The antibody Fv studied here covers a patch of helices and loops on a Ryanodine receptor Ryr domain-containing protein from Hyphomonadaceae. Its long CDR-H3 lies across the helices, while several CDRs meet a neighbouring loop rich in lysine and aspartate. All structures and binding outcomes here are computed, not measured.

Target: MDDAKLTAIARTVHEAMRGWVKAHDGTATPAWANAPKWMKDSSRESVLFAINNPDAPHSAQHDQWMEQKKRDGWTFGKTKDADKKTHPMLIPYDELPEFEQRKDAIVKALALSLSKPL

Starting Fv: VH: EVQLQQSGPGLVKPSQTLSLTCAISGDSADSLFIDWNWIRQSPSRGLEWLGRTYFRYKGDNDYAVSVKSRITINPDTSKNQFSLQLNSVTPEDTAVYYCARRLLLRFSFSDFDGMNVWGQGTMVTVSS VL: QAVVTQPASVSGSPGQSITISCTGTSSDVGDFGDVSWYQQHPGKAPKLIIYEVSKQPSGISYRFSGSKSGNTASLTISGLQAEDEANYYCSSNSYLTSFGGGTKVTVL

The two are predicted to dock like this:
Amino acid sequence: MDDAKLTAIARTVHEAMRGWVKAHDGTATPAWANAPKWMKDSSRESVLFAINNPDAPHSAQHDQWMEQKKRDGWTFGKTKDADKKTHPMLIPYDELPEFEQRKDAIVKALALSLSKPL
Amino acid sequence: EVQLQQSGPGLVKPSQTLSLTCAISGDSADSLFIDWNWIRQSPSRGLEWLGRTYFRYKGDNDYAVSVKSRITINPDTSKNQFSLQLNSVTPEDTAVYYCARRLLLRFSFSDFDGMNVWGQGTMVTVSS
Amino acid sequence: QAVVTQPASVSGSPGQSITISCTGTSSDVGDFGDVSWYQQHPGKAPKLIIYEVSKQPSGISYRFSGSKSGNTASLTISGLQAEDEANYYCSSNSYLTSFGGGTKVTVL
Repeated sequence: MDDAKLTAIARTVHEAMRGWVKAHDGTATPAWANAPKWMKDSSRESVLFAINNPDAPHSAQHDQWMEQKKRDGWTFGKTKDADKKTHPMLIPYDELPEFEQRKDAIVKALALSLSKPL
Repeated sequence: EVQLQQSGPGLVKPSQTLSLTCAISGDSADSLFIDWNWIRQSPSRGLEWLGRTYFRYKGDNDYAVSVKSRITINPDTSKNQFSLQLNSVTPEDTAVYYCARRLLLRFSFSDFDGMNVWGQGTMVTVSS
Repeated sequence: QAVVTQPASVSGSPGQSITISCTGTSSDVGDFGDVSWYQQHPGKAPKLIIYEVSKQPSGISYRFSGSKSGNTASLTISGLQAEDEANYYCSSNSYLTSFGGGTKVTVL
């Protein structure tokens, strides 16, 4: 898959997640055109992860993120604290709110569908 | 959209209890990865974090050391609000008091983390 | 108690860049300190402009940027404008959140 196609898919995923978050709790995130490089790169990484792991469960991105955090010494805490290395999202995927679980599922569905030839 | 509306008296006498309420609209107070904070501001002290509560973890609050012996923050899920009580106030407790929501939100492989919604502020004067 | 220190004031002319420092112990700022910056105009609540050292929430101008080196975090305002005249606070998002003393930015 060429870089232009990856970017087009990442933009679509970014805009879908922006709409999803806005509809749920009213939080605005930057539109793709105004998004900083780190945010665009994050969306591209999510798409690549989904494409490279088509048979993985919807929890796979969360599970990988948790394993990296645990490897870096992070544990569960009710609030994020960089000094104590606690993070409230260090819980099993099935314990995340359904809103958060559905974000991961939508990202995967969009990435896999849009990466396939018509 | 999430909005925080503060209420409570603006004048409190020394040795009494300061009591404020923060009403939450546009969000469920029991949303995961949110904590609810009280902050105050005075010309001499600037911004000072007082403490936080969690609707998911009721009674498991965190308080600033400087006020820990005098402060209580109570979440009220049924009214979608949380309160501040500060006992035994002195003139040094005169400040503008703010409530604020700290949101931790996943966005792809990164997250947003910050106090991105603040109440309007309540000026509380402690004077005889 | 963690303490983060800011200069009391910084000034600049329109169009210039200014930098505000936020210095603390390694546990507050250091290698993995989670520093935020807030802008406050008179009579208004603080507004989050930078989180996690260098990230911007939606609606914040790219003229605002953050960085850190050692025990010092920095907020840079490029292309200084009259509306940037405000107080700026850094905060450490450690266990017991701590704010700096604030920096008054004056646009000359």

Binder residues are marked HC (heavy chain) or LC (light chain), and unmarked residues are the target's. Numbering is sequential along each chain. Each mutant is built on, and compared with, the incumbent, the best design so far.

Q: Is HC F107W/LC F32L predicted to outperform the starting Fv at binding?

A: Yes, and it becomes the incumbent. In CDR-H3, HC F107 touches only T29 and M39. Tryptophan also reaches H14, M17, R18 and W38, and its backbone hydrogen-bonds to S42. LC F32L gives up contact with K85. A better-filled pocket is the likely explanation, though neither substitution is tested alone.

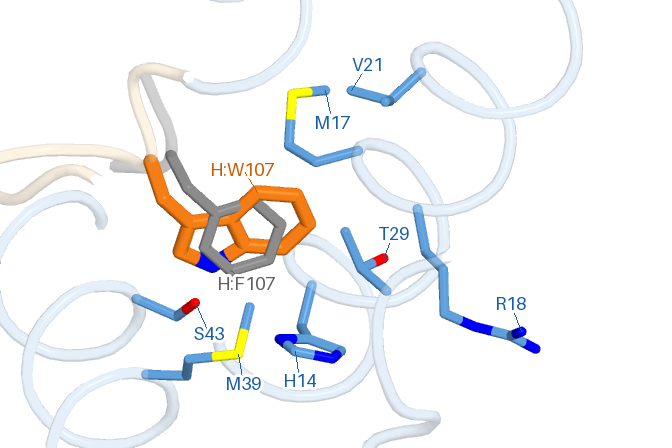
HC F107W near H14, M17, R18 and M39, with the old side chain gray, the new one orange and target residues blue. The close-ups each come from a single predicted structure, whose polar contacts are dashed; a bond that most other predictions lack is treated as absent in the text.

Q: Is HC S108L/LC Q56R predicted to be the better binder?

A: No, it is predicted worse and is dropped. HC L108 trades serine's hydrogen bond to S46 for packing against V13, M17, S43 and S46, while LC position 56 stays peripheral. HC R106 also loses a hydrogen bond to the E100 backbone, so polar losses may outweigh the added packing here.

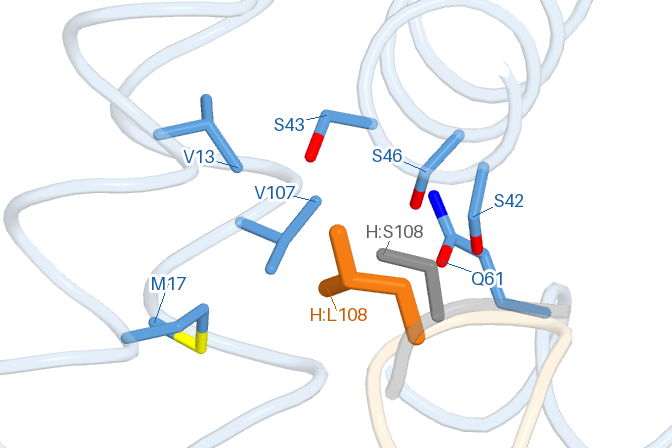
HC S108L among V13, M17, S43 and S46.

Q: Would HC W107M/HC D111S strengthen the grip on the target?

A: No, the predicted grip is far weaker, and the incumbent stays. Flexible methionine holds none of tryptophan's contacts steadily. Serine forfeits the salt bridge to K80 and hydrogen bond to H87 that HC D111 makes. Either loss could be responsible.

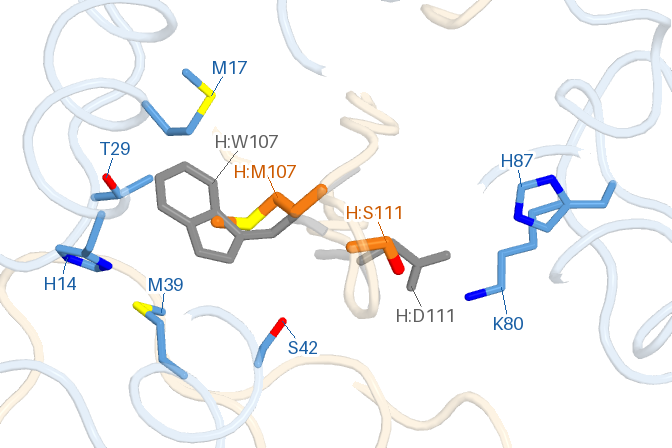
HC W107M/HC D111S with M17, M39, K80 and H87.

Q: Is HC W107I/LC D34W something I'd regret ordering?

A: Probably, since predicted binding gets much worse. Isoleucine keeps the backbone bond to S42, but its side chain meets only M39. LC position 34 rests against A82 before and after. The short, branched isoleucine seems unable to span the pocket.

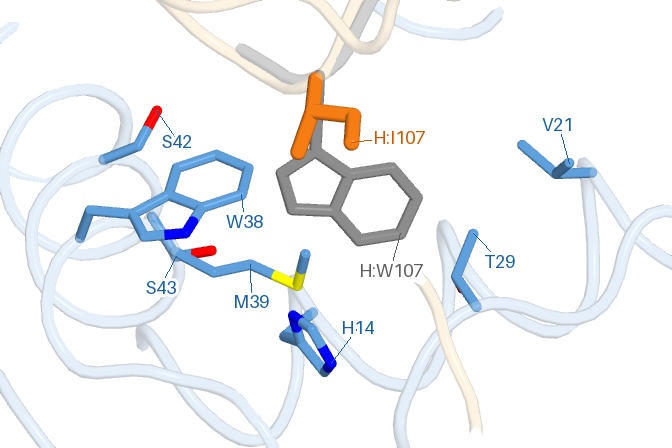
HC W107I beside T29, W38, M39 and S42.

Q: What's the binding verdict on HC W107L/LC Q56V?

A: Unfavorable, with far weaker predicted binding. Leucine reaches only T29, and LC V56 loses glutamine's glancing contacts with P36 and W38. Methionine, isoleucine and leucine each come with another substitution, but together they suggest that hydrophobicity cannot replace the broad ring of HC W107, which stays.

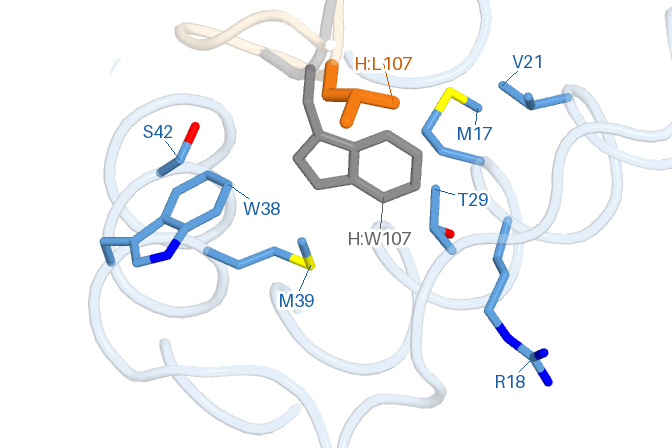
HC W107L near M17, R18, T29 and M39.

Q: Suppose HC F33Q/HC S108D/HC F109M were introduced. What would happen to binding?

A: It is predicted to weaken sharply, so the mutant is discarded. In the incumbent, HC F33 lies against P88, M89 and P97, HC S108 hydrogen-bonds to S46, and HC F109 contacts E45, S46, F49, Q61 and W65. The mutant cannot be placed reliably, so its contacts are unknown. Removing two rings and adding a charge against a helix could all hurt.

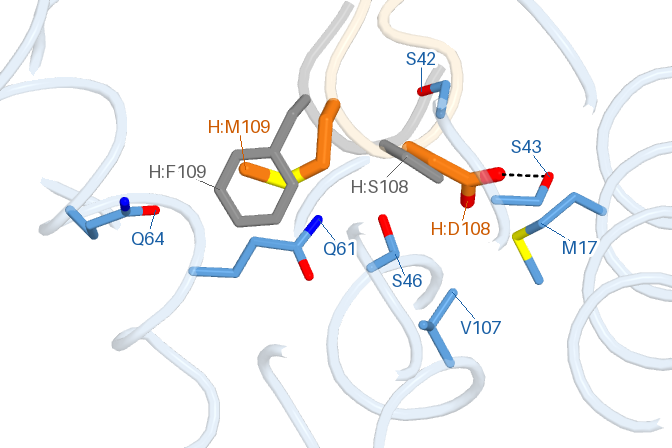
HC F109M/HC S108D with S42, S43, S46 and Q61.

Q: Does LC G33P/LC K55A/LC Q56R outperform the incumbent?

A: Yes, it is predicted to bind better, and all three substitutions carry forward. LC A55 sits against P36, whereas lysine lay on W38. LC P33 grazes A82 and D83, and LC R56 grazes P30 and N34. HC contacts shift too, with HC F33 gaining L96 and HC R106 losing its bonds to E100. These mixed changes offer no clear explanation.

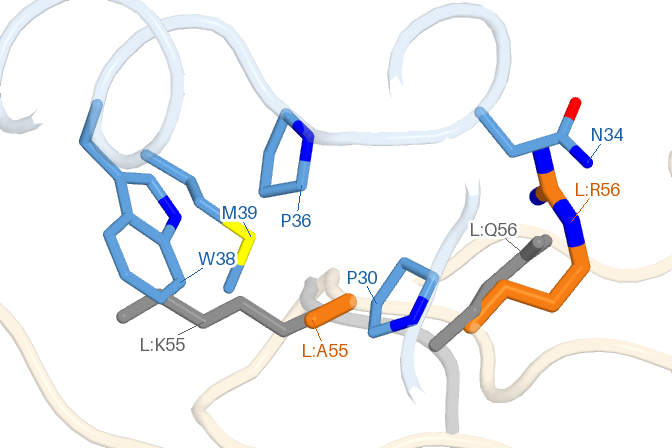
LC K55A/LC Q56R near P30, N34, P36 and W38, with the old binder overlaid on the new pose.

Q: Is HC Y57V/LC S54D/LC S94G predicted to be the better binder?

A: No, it is predicted far worse, and the incumbent holds. Valine scarcely reaches K78, against which HC Y57 rests, and LC D54 loses serine's hydrogen bond to W38. LC position 94 only brushes D81 and D83 either way, though glycine might loosen CDR-L3. The effects cannot be separated.

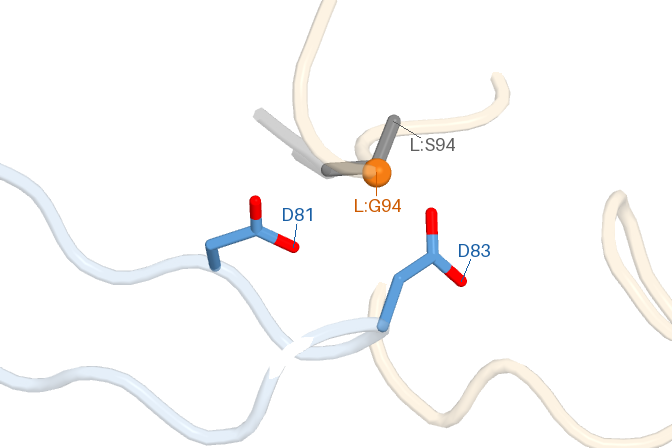
LC S94G beside D81 and D83.

Q: Would HC S31V/HC R101N/HC R106H tighten the binder's hold?

A: No, the predicted hold weakens greatly, with no dependable placement, and the mutant is dropped. HC S31 is marginal in the incumbent, but HC R101 forms a salt bridge with D25, and HC R106 forms one with D104 while contacting H62, W65 and M89. Shorter, largely uncharged replacements probably cannot reproduce those pairings.

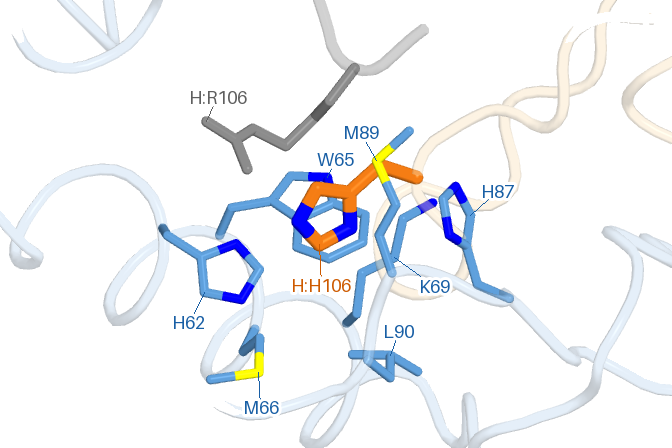
HC R106H, overlaid on the earlier pose, near H62, W65 and M89.

Q: Would I regret ordering HC S108L/LC S94G?

A: Probably, as modelled binding is far worse. HC L108 exchanges a hydrogen bond to S43 for packing with V13, S43, S46 and V107, while LC G94 still only skims the target. Elsewhere, HC L104 loses M89 and HC D27 approaches the like-charged D25. The local contacts do not explain so large a fall.

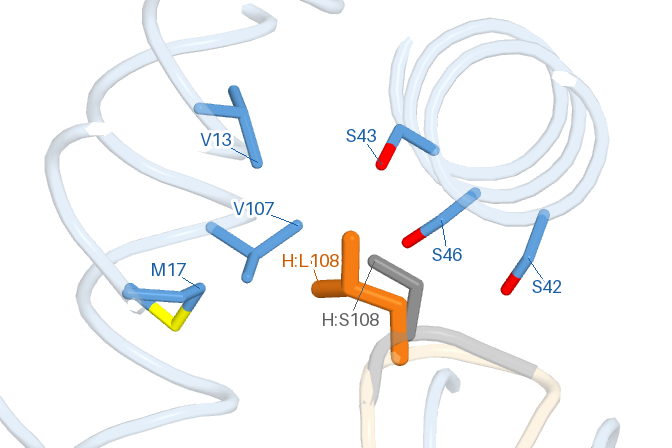
HC S108L with V13, S43, S46 and V107.

Q: What's the verdict on HC S108L/LC Y95G?

A: Indifferent, with no real predicted change, so the incumbent remains. HC L108 again meets S43, S46 and V107. LC G95 loses tyrosine's packing against T79 and D81 but keeps the backbone hydrogen bond to D81. Because the leucine is tolerated here, suspicion for the previous result falls on LC S94G.

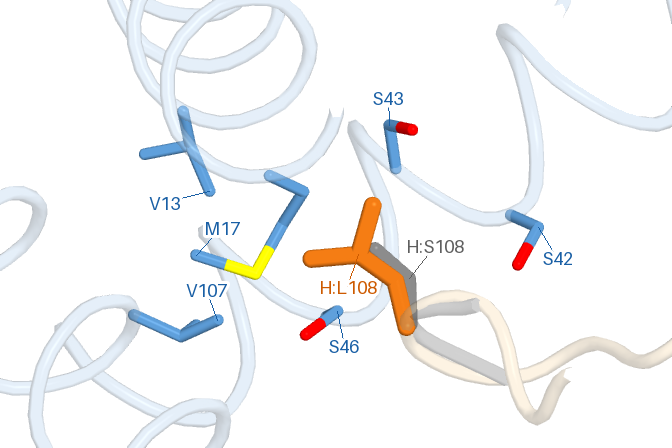
HC S108L beside S42, S43, S46 and V107.

Q: Suppose HC S108L/LC S54D were introduced. How would binding respond?

A: It is predicted to improve, making this the new incumbent. HC L108 replaces the hydrogen bond to S43 with packing against S43, S46 and V107. LC D54 keeps a hydrogen bond to W38, whose ring NH suits a carboxylate, and adds contact with P36. HC R106 also regains its salt bridge to E100. Both substitutions appear in losing mutants too, so their value seems to depend on context.

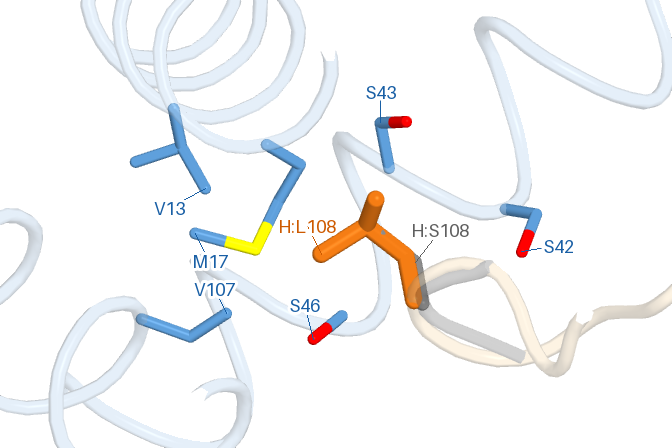
HC S108L among M17, S43, S46 and V107.

Q: Does HC L103S/LC S94G outperform the incumbent?

A: No, it is predicted to underperform badly and is set aside. HC S103 swaps leucine's packing against T27 for hydrogen bonds to D25 and T27, while HC R101 loses its own bond to T27. LC G94 changes contacts little, yet again accompanies a steep decline, perhaps through added loop flexibility.

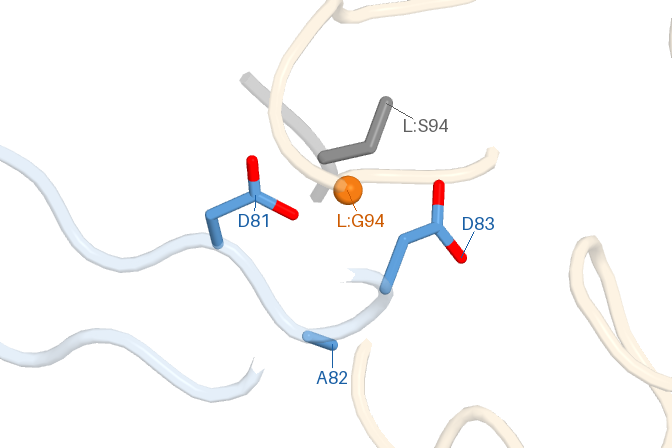
LC S94G near D81, A82 and D83.

Q: Is HC R101K/HC R106W/LC Y95H predicted to bind better?

A: No, it is predicted far worse, yields no trustworthy complex and is not kept. Tryptophan cannot make the salt bridges of HC R106 to E100 and D104. Lysine keeps the charge of HC R101 but may miss its bonds to D25 and T27, and histidine may fit T79 and D81 differently from LC Y95. Each one's share is unknown.

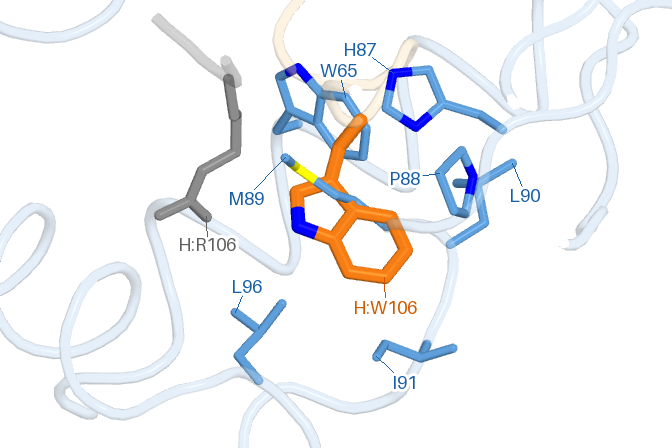
HC R106W, overlaid on the earlier pose, near W65, H87 and M89.

Q: Would HC D60Y/HC S110A strengthen the grip?

A: No, the computed grip is much weaker, and the incumbent stands. HC Y60 still touches K78 but loses aspartate's salt bridge and backbone hydrogen bond to it. HC A110 keeps W38 but loses backbone bonds to S42 and W65, hinting at a shifted loop. Packing alone apparently cannot replace these polar links.

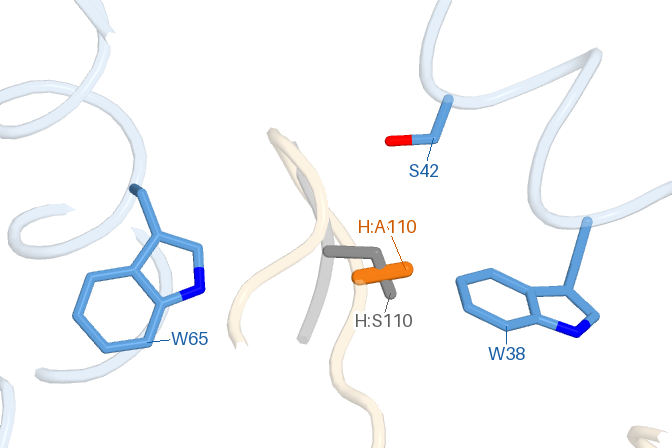
HC S110A with W38, S42 and W65.

Q: Is HC L105I/LC Y95G an order I'd regret?

A: Not really, since predicted binding is about unchanged, though the incumbent stays. HC I105 loses leucine's contact with V21, and LC G95 gives up tyrosine's packing and backbone bond, merely grazing D81. Those contacts appear dispensable.

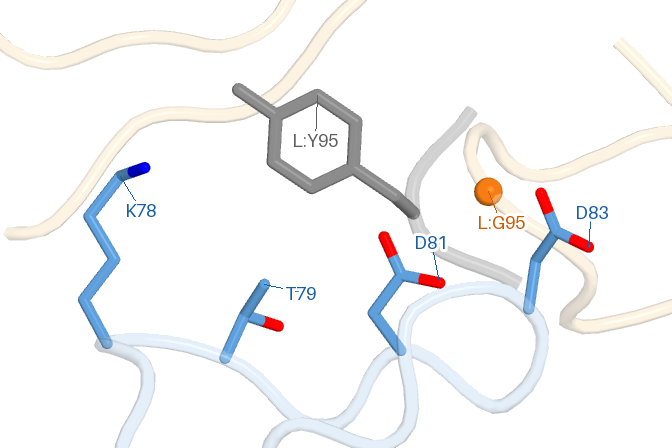
LC Y95G beside K78, T79, D81 and D83.

The best design overall carries HC F107W/HC S108L and LC G33P/LC S54D/LC K55A/LC Q56R, and is predicted to bind far better than the starting Fv.

Final Fv: VH: EVQLQQSGPGLVKPSQTLSLTCAISGDSADSLFIDWNWIRQSPSRGLEWLGRTYFRYKGDNDYAVSVKSRITINPDTSKNQFSLQLNSVTPEDTAVYYCARRLLLRWLFSDFDGMNVWGQGTMVTVSS VL: QAVVTQPASVSGSPGQSITISCTGTSSDVGDLPDVSWYQQHPGKAPKLIIYEVDARPSGISYRFSGSKSGNTASLTISGLQAEDEANYYCSSNSYLTSFGGGTKVTVL

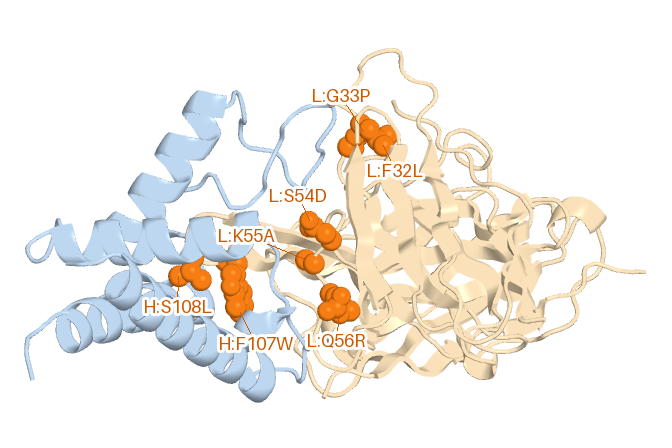
The whole final complex, with the target pale blue, the binder pale orange and side chains that differ from the start as orange spheres.

Against this target, the predictions favor a CDR-H3 that combines bulk with complementary charge. That means tryptophan at HC 107 for the pocket around H14, M17 and M39, arginine at HC 106 facing E100 and D104, and arginine at HC 101 facing D25. They also favor keeping aspartates at HC 60 and HC 111 opposite K78 and K80, serine at HC 110, and aromatic rings at HC 33, HC 57 and HC 109. Leucine at HC 108 does best alongside LC D54, in a CDR-L2 that lies against N34, P36 and W38.

The predictions disfavor smaller aliphatic residues at HC 107, removal of those charged partners, and glycine at LC 94, while HC 105 and LC 95 look more forgiving. Since every mutant combines substitutions, each single-position preference remains an inference.